Scientist: What surface does this minibinder cover on the RIP homotypic interaction motif-containing protein from Streptosporangiales? Here are the sequences.

Target: MTVAIATAMAGKAVEVAGEPVRAAVAELSRRVRTRLRGRPSDEEALARAAEDPAPGRITTLASAIEHLMAEDPEFGAEARTLWNQAQTNAAATNDGVVNVLNGQAGRVVQLRDVHGDVNIG

Starting binder: SRRKELLEILKDFSKQSSDILELLIEMLEKEKDPKIREKIIQDIKDHIKFSNMMIYNILKQLQ

Computed backbone of the complex, before any changes:
């Protein structure tokens, strides 16, 4: 969850997505940014990921969000609710997503060829 | 053109998504703690779901 949230916050692809994906991600991003305020290392992690969303910067931002959720269970519950609602709304408009994941060998095969025998089931 | 711009954003997102997934798999390969491994597996599942959601939403803008 937190890696996906960090990717959404740092990337530009959400800006070209249609509603309701853009609105859901914007609300979640706003809440996360509010909670990162006043935490210099976390604010820096967000700024670096937004400047250049390299994988390491994304996972660093994801760790910061995870720590926030662990420190504040009420915020953690809010973030999970918003994230689940965003995915449910998107799934209603992209009903084929689950079927494509199950049948799409190209992405999984490419990763398997690069990393060897890691199986994600 | 807008069509060409959307295609470039889609290519960039696909590359970014693949690189993130590669890193998560490398993290999983190195992690021995069962609780941390389960968290990484869940992160991978969530990342794949999010990435596919984004790809199909951008493709819908191209139609």
């Amino acid at each position: 969850m937190t890696v996906a949230i960090a990717t959404a916050m740092a990337g530009k692809a959400v800006e070209v997505a249609g509603e309701p994906v853009r609105a859901a991600v914007a609300e979640l991003s706003r809440r996360v940014r509010t909670r990162l305020r006043g935490r210099p290392s976390d604010e820096e992690a967000l700024a670096r990921a937004a400047e250049d969303p390299a994988p390491g910067r994304i996972t660093t931002l994801a760790s910061a969000i995870e720590h926030l959720m662990a420190e504040d269970p009420e915020f953690g519950a809010e973030a999970r609710t918003l994230w689940n609602q965003a995915q449910t709304n998107a799934a209603a408009t992209n009903d084929g997503v689950v079927n494509v994941l199950n049948g799409q060998a190209g992405r999984v095969v490419q990763l398997r060829d690069v990393h060897g025998d890691v199986n994600i089931g | 053109s807008r069509r060409k711009e959307l295609l470039e954003i889609l290519k960039d997102f696909s590359k970014q998504s693949s690189d993130i997934l590669e890193l998560l798999i490398e993290m999983l390969e190195k992690e021995k703690d069962p609780k941390i491994r389960e968290k990484i597996i869940q992160d991978i599942k969530d990342h794949i779901k999010f990435s596919n959601m984004m790809i199909y939403n951008i493709l819908k803008q191209l139609q």

Colleague: A mostly helical, largely nonpolar one. The binder's first helix lies against target Ala13, Val16, Pro55 and Ile58, while its second runs from the target's N-terminus past Trp83 to Val97. Structures and binding changes alike are computed, reflecting how a model rates each interface, and none is measured.

Scientist: What does binder Gln16 to Trp do, in the first helix?

Colleague: It comes out far behind in the prediction. Gln16 only grazes target Pro53, and with Trp the model cannot place the binder confidently. The bulky ring probably lacks room.

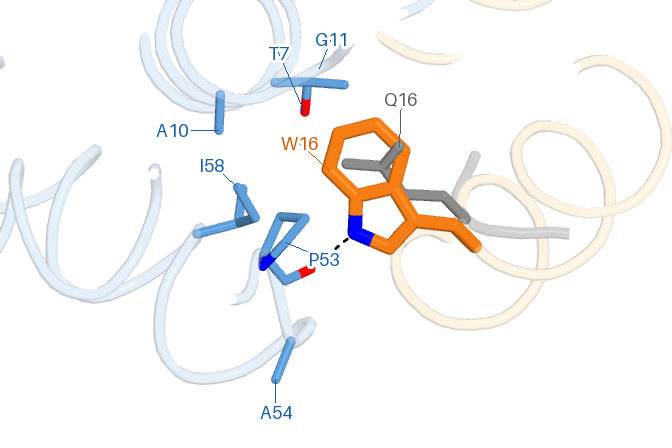
Gln16 to Trp near target Thr7, Pro53 and Ile58, with the old side chain gray, the new one orange and target residues blue. Only one of the repeated predictions is pictured each time, with dashes for its possible hydrogen bonds; the text follows the consensus of the predictions, so the two can differ.

Scientist: And Ile20 to Val with Asp46 to Ala?

Colleague: That mutant is a poorer predicted binder. The shorter Val keeps target Pro55 and Ile58 but loses Thr7. Ala cannot make Asp46's hydrogen bond to the backbone of target Met1, and the binder shifts. Either replacement could be responsible.

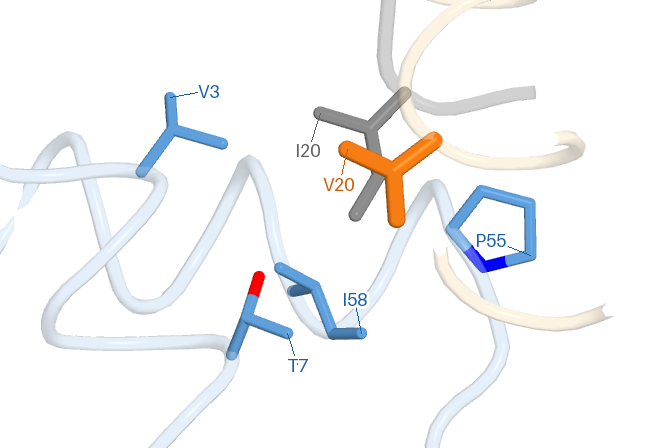
Ile20 to Val beside target Val3, Thr7, Pro55 and Ile58.

Scientist: What about Ser14 to Lys?

Colleague: The prediction is about level. Neither side chain holds a steady target contact. The binder moves, and its Asn57 loses target Ala17 and a hydrogen bond to the Gly18 backbone, apparently at little cost.

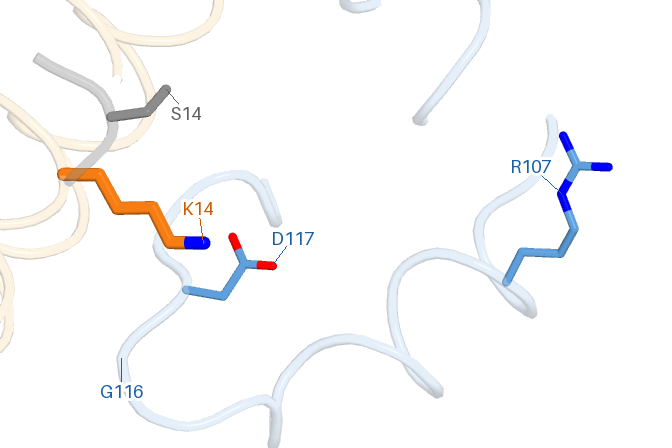
Ser14 to Lys with target Arg107, Gly116 and Asp117.

Scientist: How does Asp19 to Tyr fare alongside Lys60 to Thr?

Colleague: The pair comes out behind in the prediction, with no reliable placement. Asp19 rests against target Pro55, while Lys60, in the second helix, just brushes target Thr93. Tyr might crowd the proline, but the two effects cannot be separated.

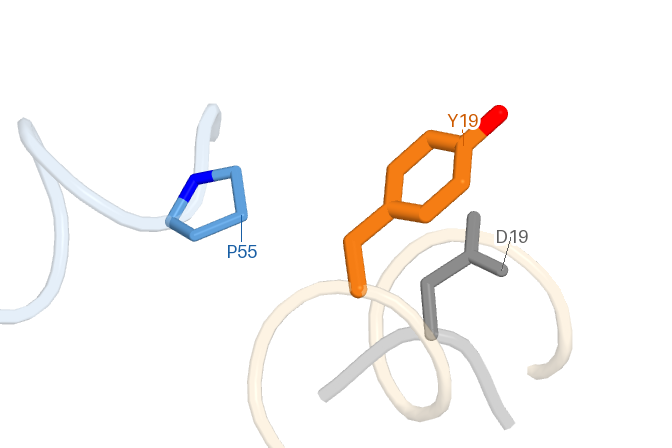
Asp19 to Tyr next to target Pro55.

Scientist: What happens with Phe50 to Asn, in the second helix?

Colleague: Predicted binding is far poorer, and the model finds no convincing arrangement. Phe50 nestles among target Ala4, Thr7, Ala8 and Trp83. A small polar amide presumably cannot fill that mostly hydrophobic patch as the ring does.

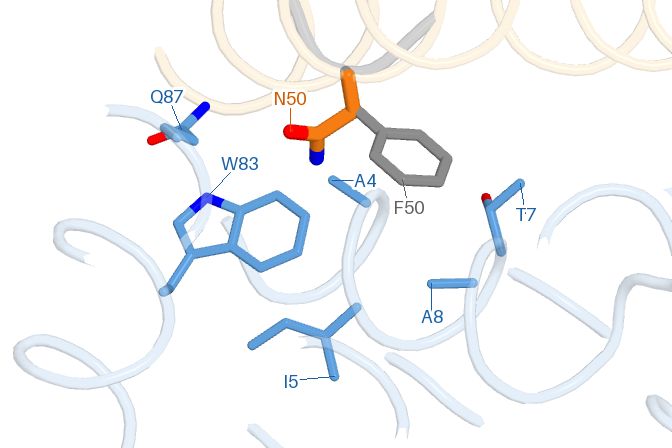
Phe50 to Asn, laid onto the earlier design's pose, among target Ala4, Thr7, Ala8 and Trp83.

Scientist: Suppose Leu23 goes to Phe and Asn52 to Ala?

Colleague: Predicted binding hardly changes. Phe keeps Leu23's contacts with target Pro55 and Thr59 and adds Gly56. Ala52 trades a glancing touch on target Leu101 for packing against Val98, while binder Asn57 loses its hydrogen bond. Gains and losses may cancel.

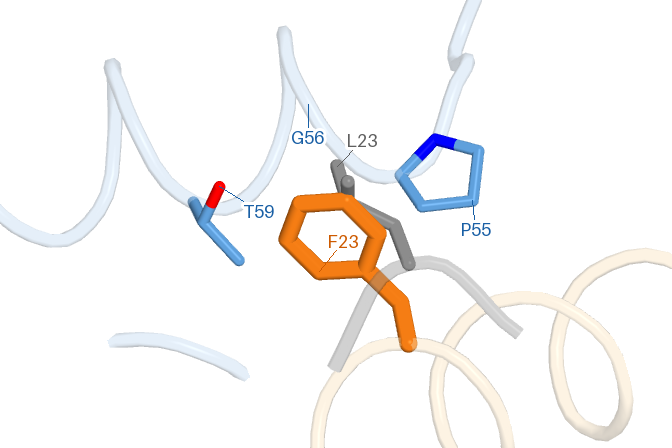
Leu23 to Phe beside target Pro55, Gly56 and Thr59.

Scientist: And Ile20 to Tyr with Asp43 to Ile?

Colleague: This one falls far behind in the prediction and has no dependable pose. Tyr may be too big for Ile20's place among target Thr7, Pro55 and Ile58. Ile, meanwhile, cannot reproduce Asp43's hydrogen bond to the target's Met1 backbone. Either could matter.

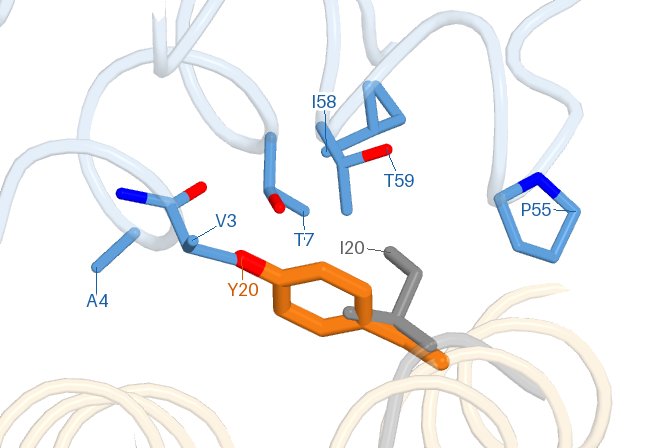
Ile20 to Tyr, laid onto the earlier design's pose, near target Val3, Thr7, Pro55 and Ile58.

Scientist: What does Ile9 to Glu give?

Colleague: A rough tie in the prediction. Like Ile, Glu lies against target Ala13 and Val16, and it adds Lys12 and a hydrogen bond to the Ala13 backbone. The binder shifts, and its Asn57 leaves target Ala17. The new contacts may offset the loss of a hydrophobic side chain.

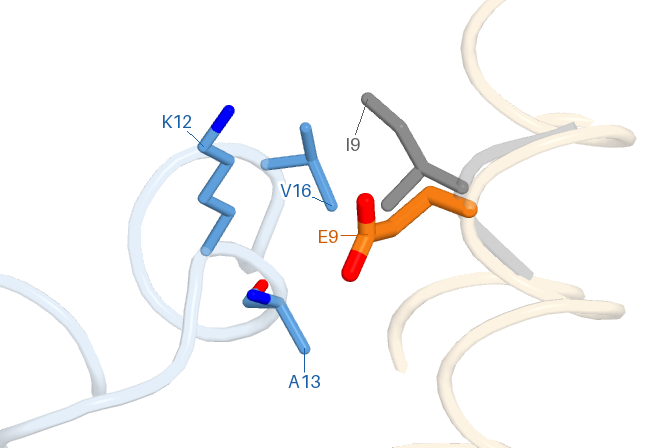
Ile9 to Glu with target Lys12, Ala13 and Val16.

Scientist: What about Ile20 to Leu?

Colleague: It is a better predicted binder and replaces the starting design as the current lead. Leu keeps target Pro55 and Ile58 and exchanges Thr7 for Val3. It is the same size as Ile but branches farther from the backbone, which probably suits this nonpolar cluster. Since the Val mutant also loses Thr7, that loss alone seems a poor explanation for its setback.

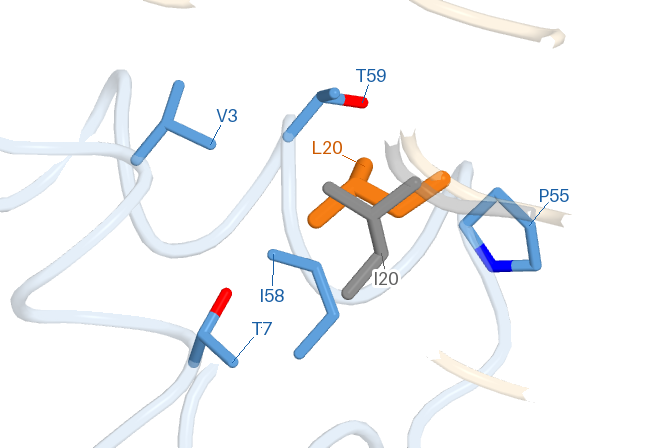
Ile20 to Leu among target Val3, Thr7, Pro55 and Ile58.

Scientist: With Leu20 carried forward, how does Ile58 to Val compare?

Colleague: It is level with the current lead in the prediction. Both side chains, near the end of the second helix, meet target Val16, so the extra carbon appears dispensable.

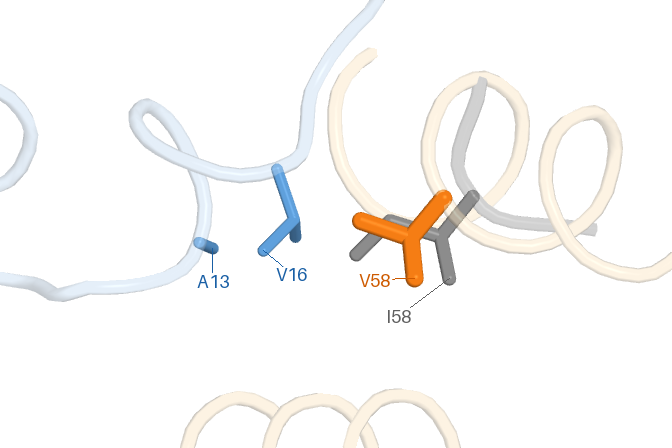
Ile58 to Val near target Ala13 and Val16.

Scientist: And Leu6 to Met with Phe50 to Asp?

Colleague: That is a far poorer predicted binder, with no trustworthy placement. Leu6 touches target Val16, and Met is at least similarly hydrophobic. Asp puts a charge where Phe50 meets target Ala8 and Trp83. Given the Asn result, I suspect Asp, though Met is not tested alone.

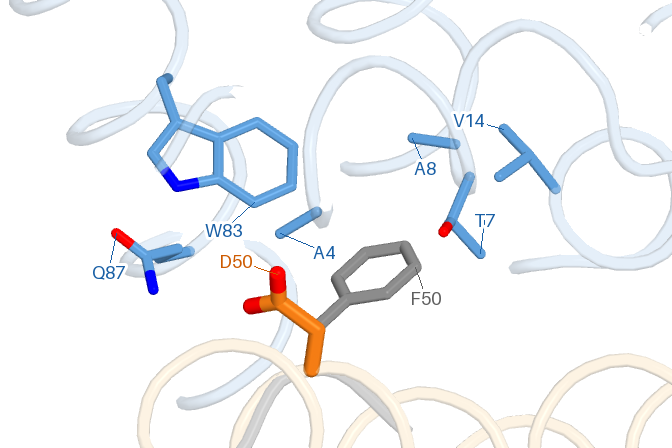
Phe50 to Asp, laid onto the earlier design's pose, near target Ala4, Thr7, Ala8 and Trp83.

Scientist: How about Phe13 to Val with Lys49 to Ile?

Colleague: The prediction stays about even. Val still reaches target Ala13, suggesting the ring is optional here. Binder position 49 only skims the target, at Gln87 before and Asn102 after. Binder Met54 also loses target Val14, with no evident penalty.

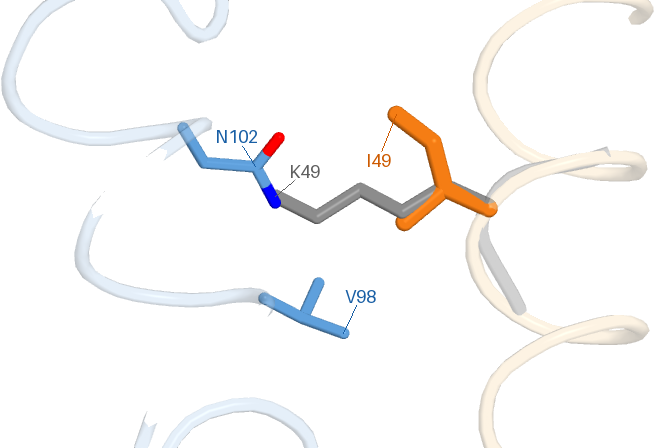
Lys49 to Ile, with the old binder laid onto the new pose, near target Val98 and Asn102.

Scientist: What comes of Leu20 to Tyr with Asp46 to Phe?

Colleague: The mutant lands far behind in the prediction, and its position is uncertain. It gives up Leu's fit against target Val3, Pro55 and Ile58, along with Asp46's hydrogen bond to target Met1. Both Tyr20 mutants also remove an aspartate, so crowding by Tyr is plausible but unproven.

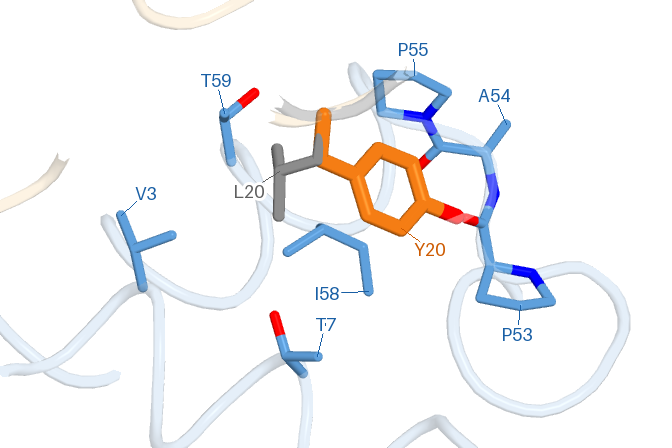
Leu20 to Tyr, laid onto the earlier design's pose, among target Val3, Thr7, Pro55 and Ile58.

Scientist: And Ile9 to Leu with Met54 to Ile?

Colleague: They come out ahead in the prediction, and both enter the current lead. Leu9 keeps target Ala13 but releases Val16. Met54 touches target Ala13, Val14 and Ala17, whereas Ile54 touches Ala13 and Val16. As the binder shifts, its Met53 gains target Ala17, and its Asn57 gains target Val16 while its Leu6 loses it. The helices may settle more snugly on this nonpolar stretch, but neither replacement can take the credit alone.

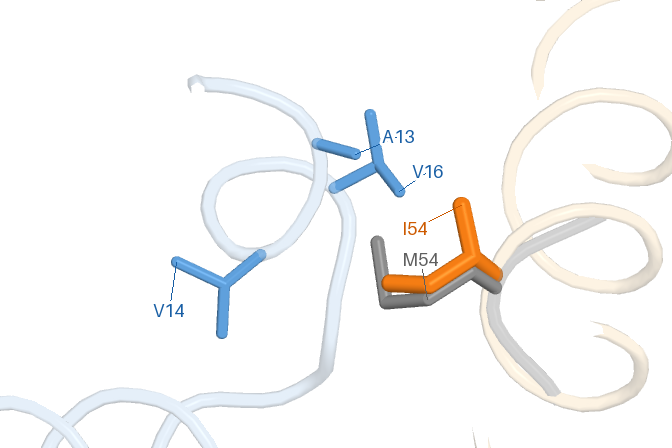
Met54 to Ile, with the old binder laid onto the new pose, beside target Ala13, Val14 and Val16.

Scientist: What about Asn52 to Leu with Tyr56 to Leu?

Colleague: Predicted binding drops far below the current lead, and the model settles on no firm pose. Asn52 has no steady partner, while Tyr56 leans on target Val97. Losing that ring may matter, or Leu52 may intrude; the contacts do not say which.

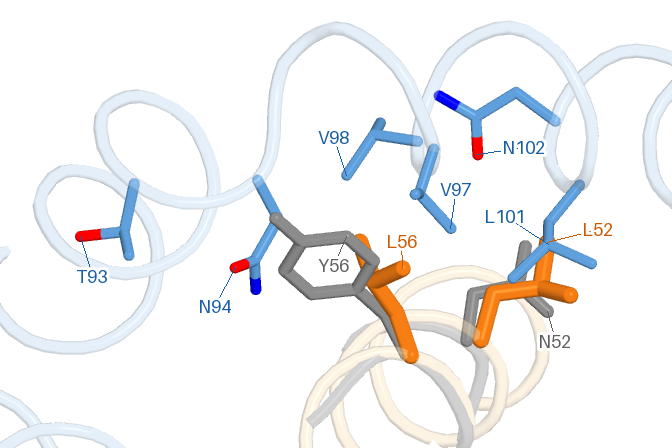
Asn52 to Leu and Tyr56 to Leu, laid onto the earlier design's pose, near target Asn94, Val97, Val98 and Leu101.

Scientist: And Leu21 to Met with Ile25 to Leu?

Colleague: It makes little difference to the prediction. Neither residue at binder position 21 holds a steady contact. The binder shifts, and Leu25 lacks Ile25's contact with target Ile120, which therefore seems peripheral.

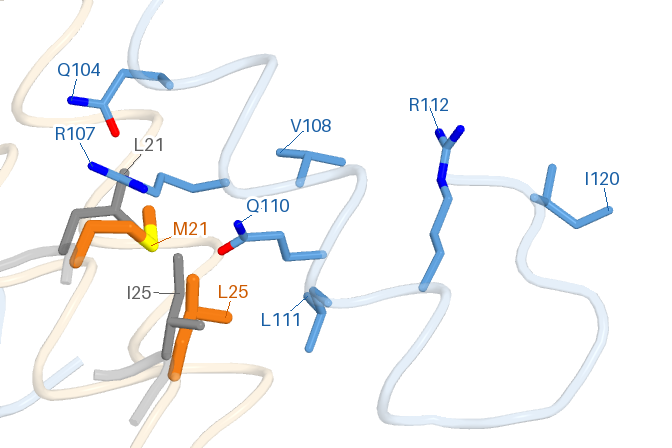
Ile25 to Leu and Leu21 to Met with target Val108, Leu111 and Ile120.

Scientist: Which design is best overall?

Colleague: The one combining Ile20 to Leu, Ile9 to Leu and Met54 to Ile. It is a far better predicted binder than the start, with a confidently modelled interface.

Final binder: SRRKELLELLKDFSKQSSDLLELLIEMLEKEKDPKIREKIIQDIKDHIKFSNMIIYNILKQLQ

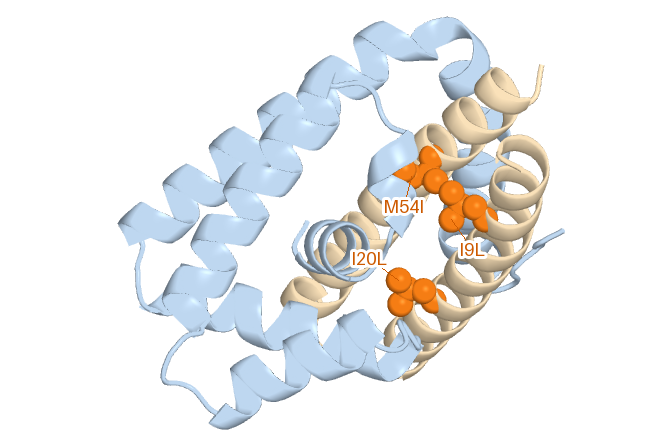
The whole final complex, with the target pale blue, the binder pale orange and side chains differing from the start as orange spheres.

Scientist: So what does this target want from a binder?

Colleague: The predictions favor well-fitted hydrophobic side chains: Phe50 against target Thr7, Ala8 and Trp83, Leu20 against target Val3, Pro55 and Ile58, and Leu9 together with Ile54 around target Ala13. They also support keeping binder Asp43 and Asp46, which hydrogen bond to the target's Met1 backbone, and Tyr56 against target Val97, though these are only changed in pairs. Binder Lys39 retains a salt bridge to target Glu66, but its value is untested. Binder positions 13, 14, 21, 23, 25, 49 and 58 look tolerant of the replacements tried. The predictions argue against small polar or charged residues at binder position 50, Trp at 16 and, less certainly, Tyr at 20.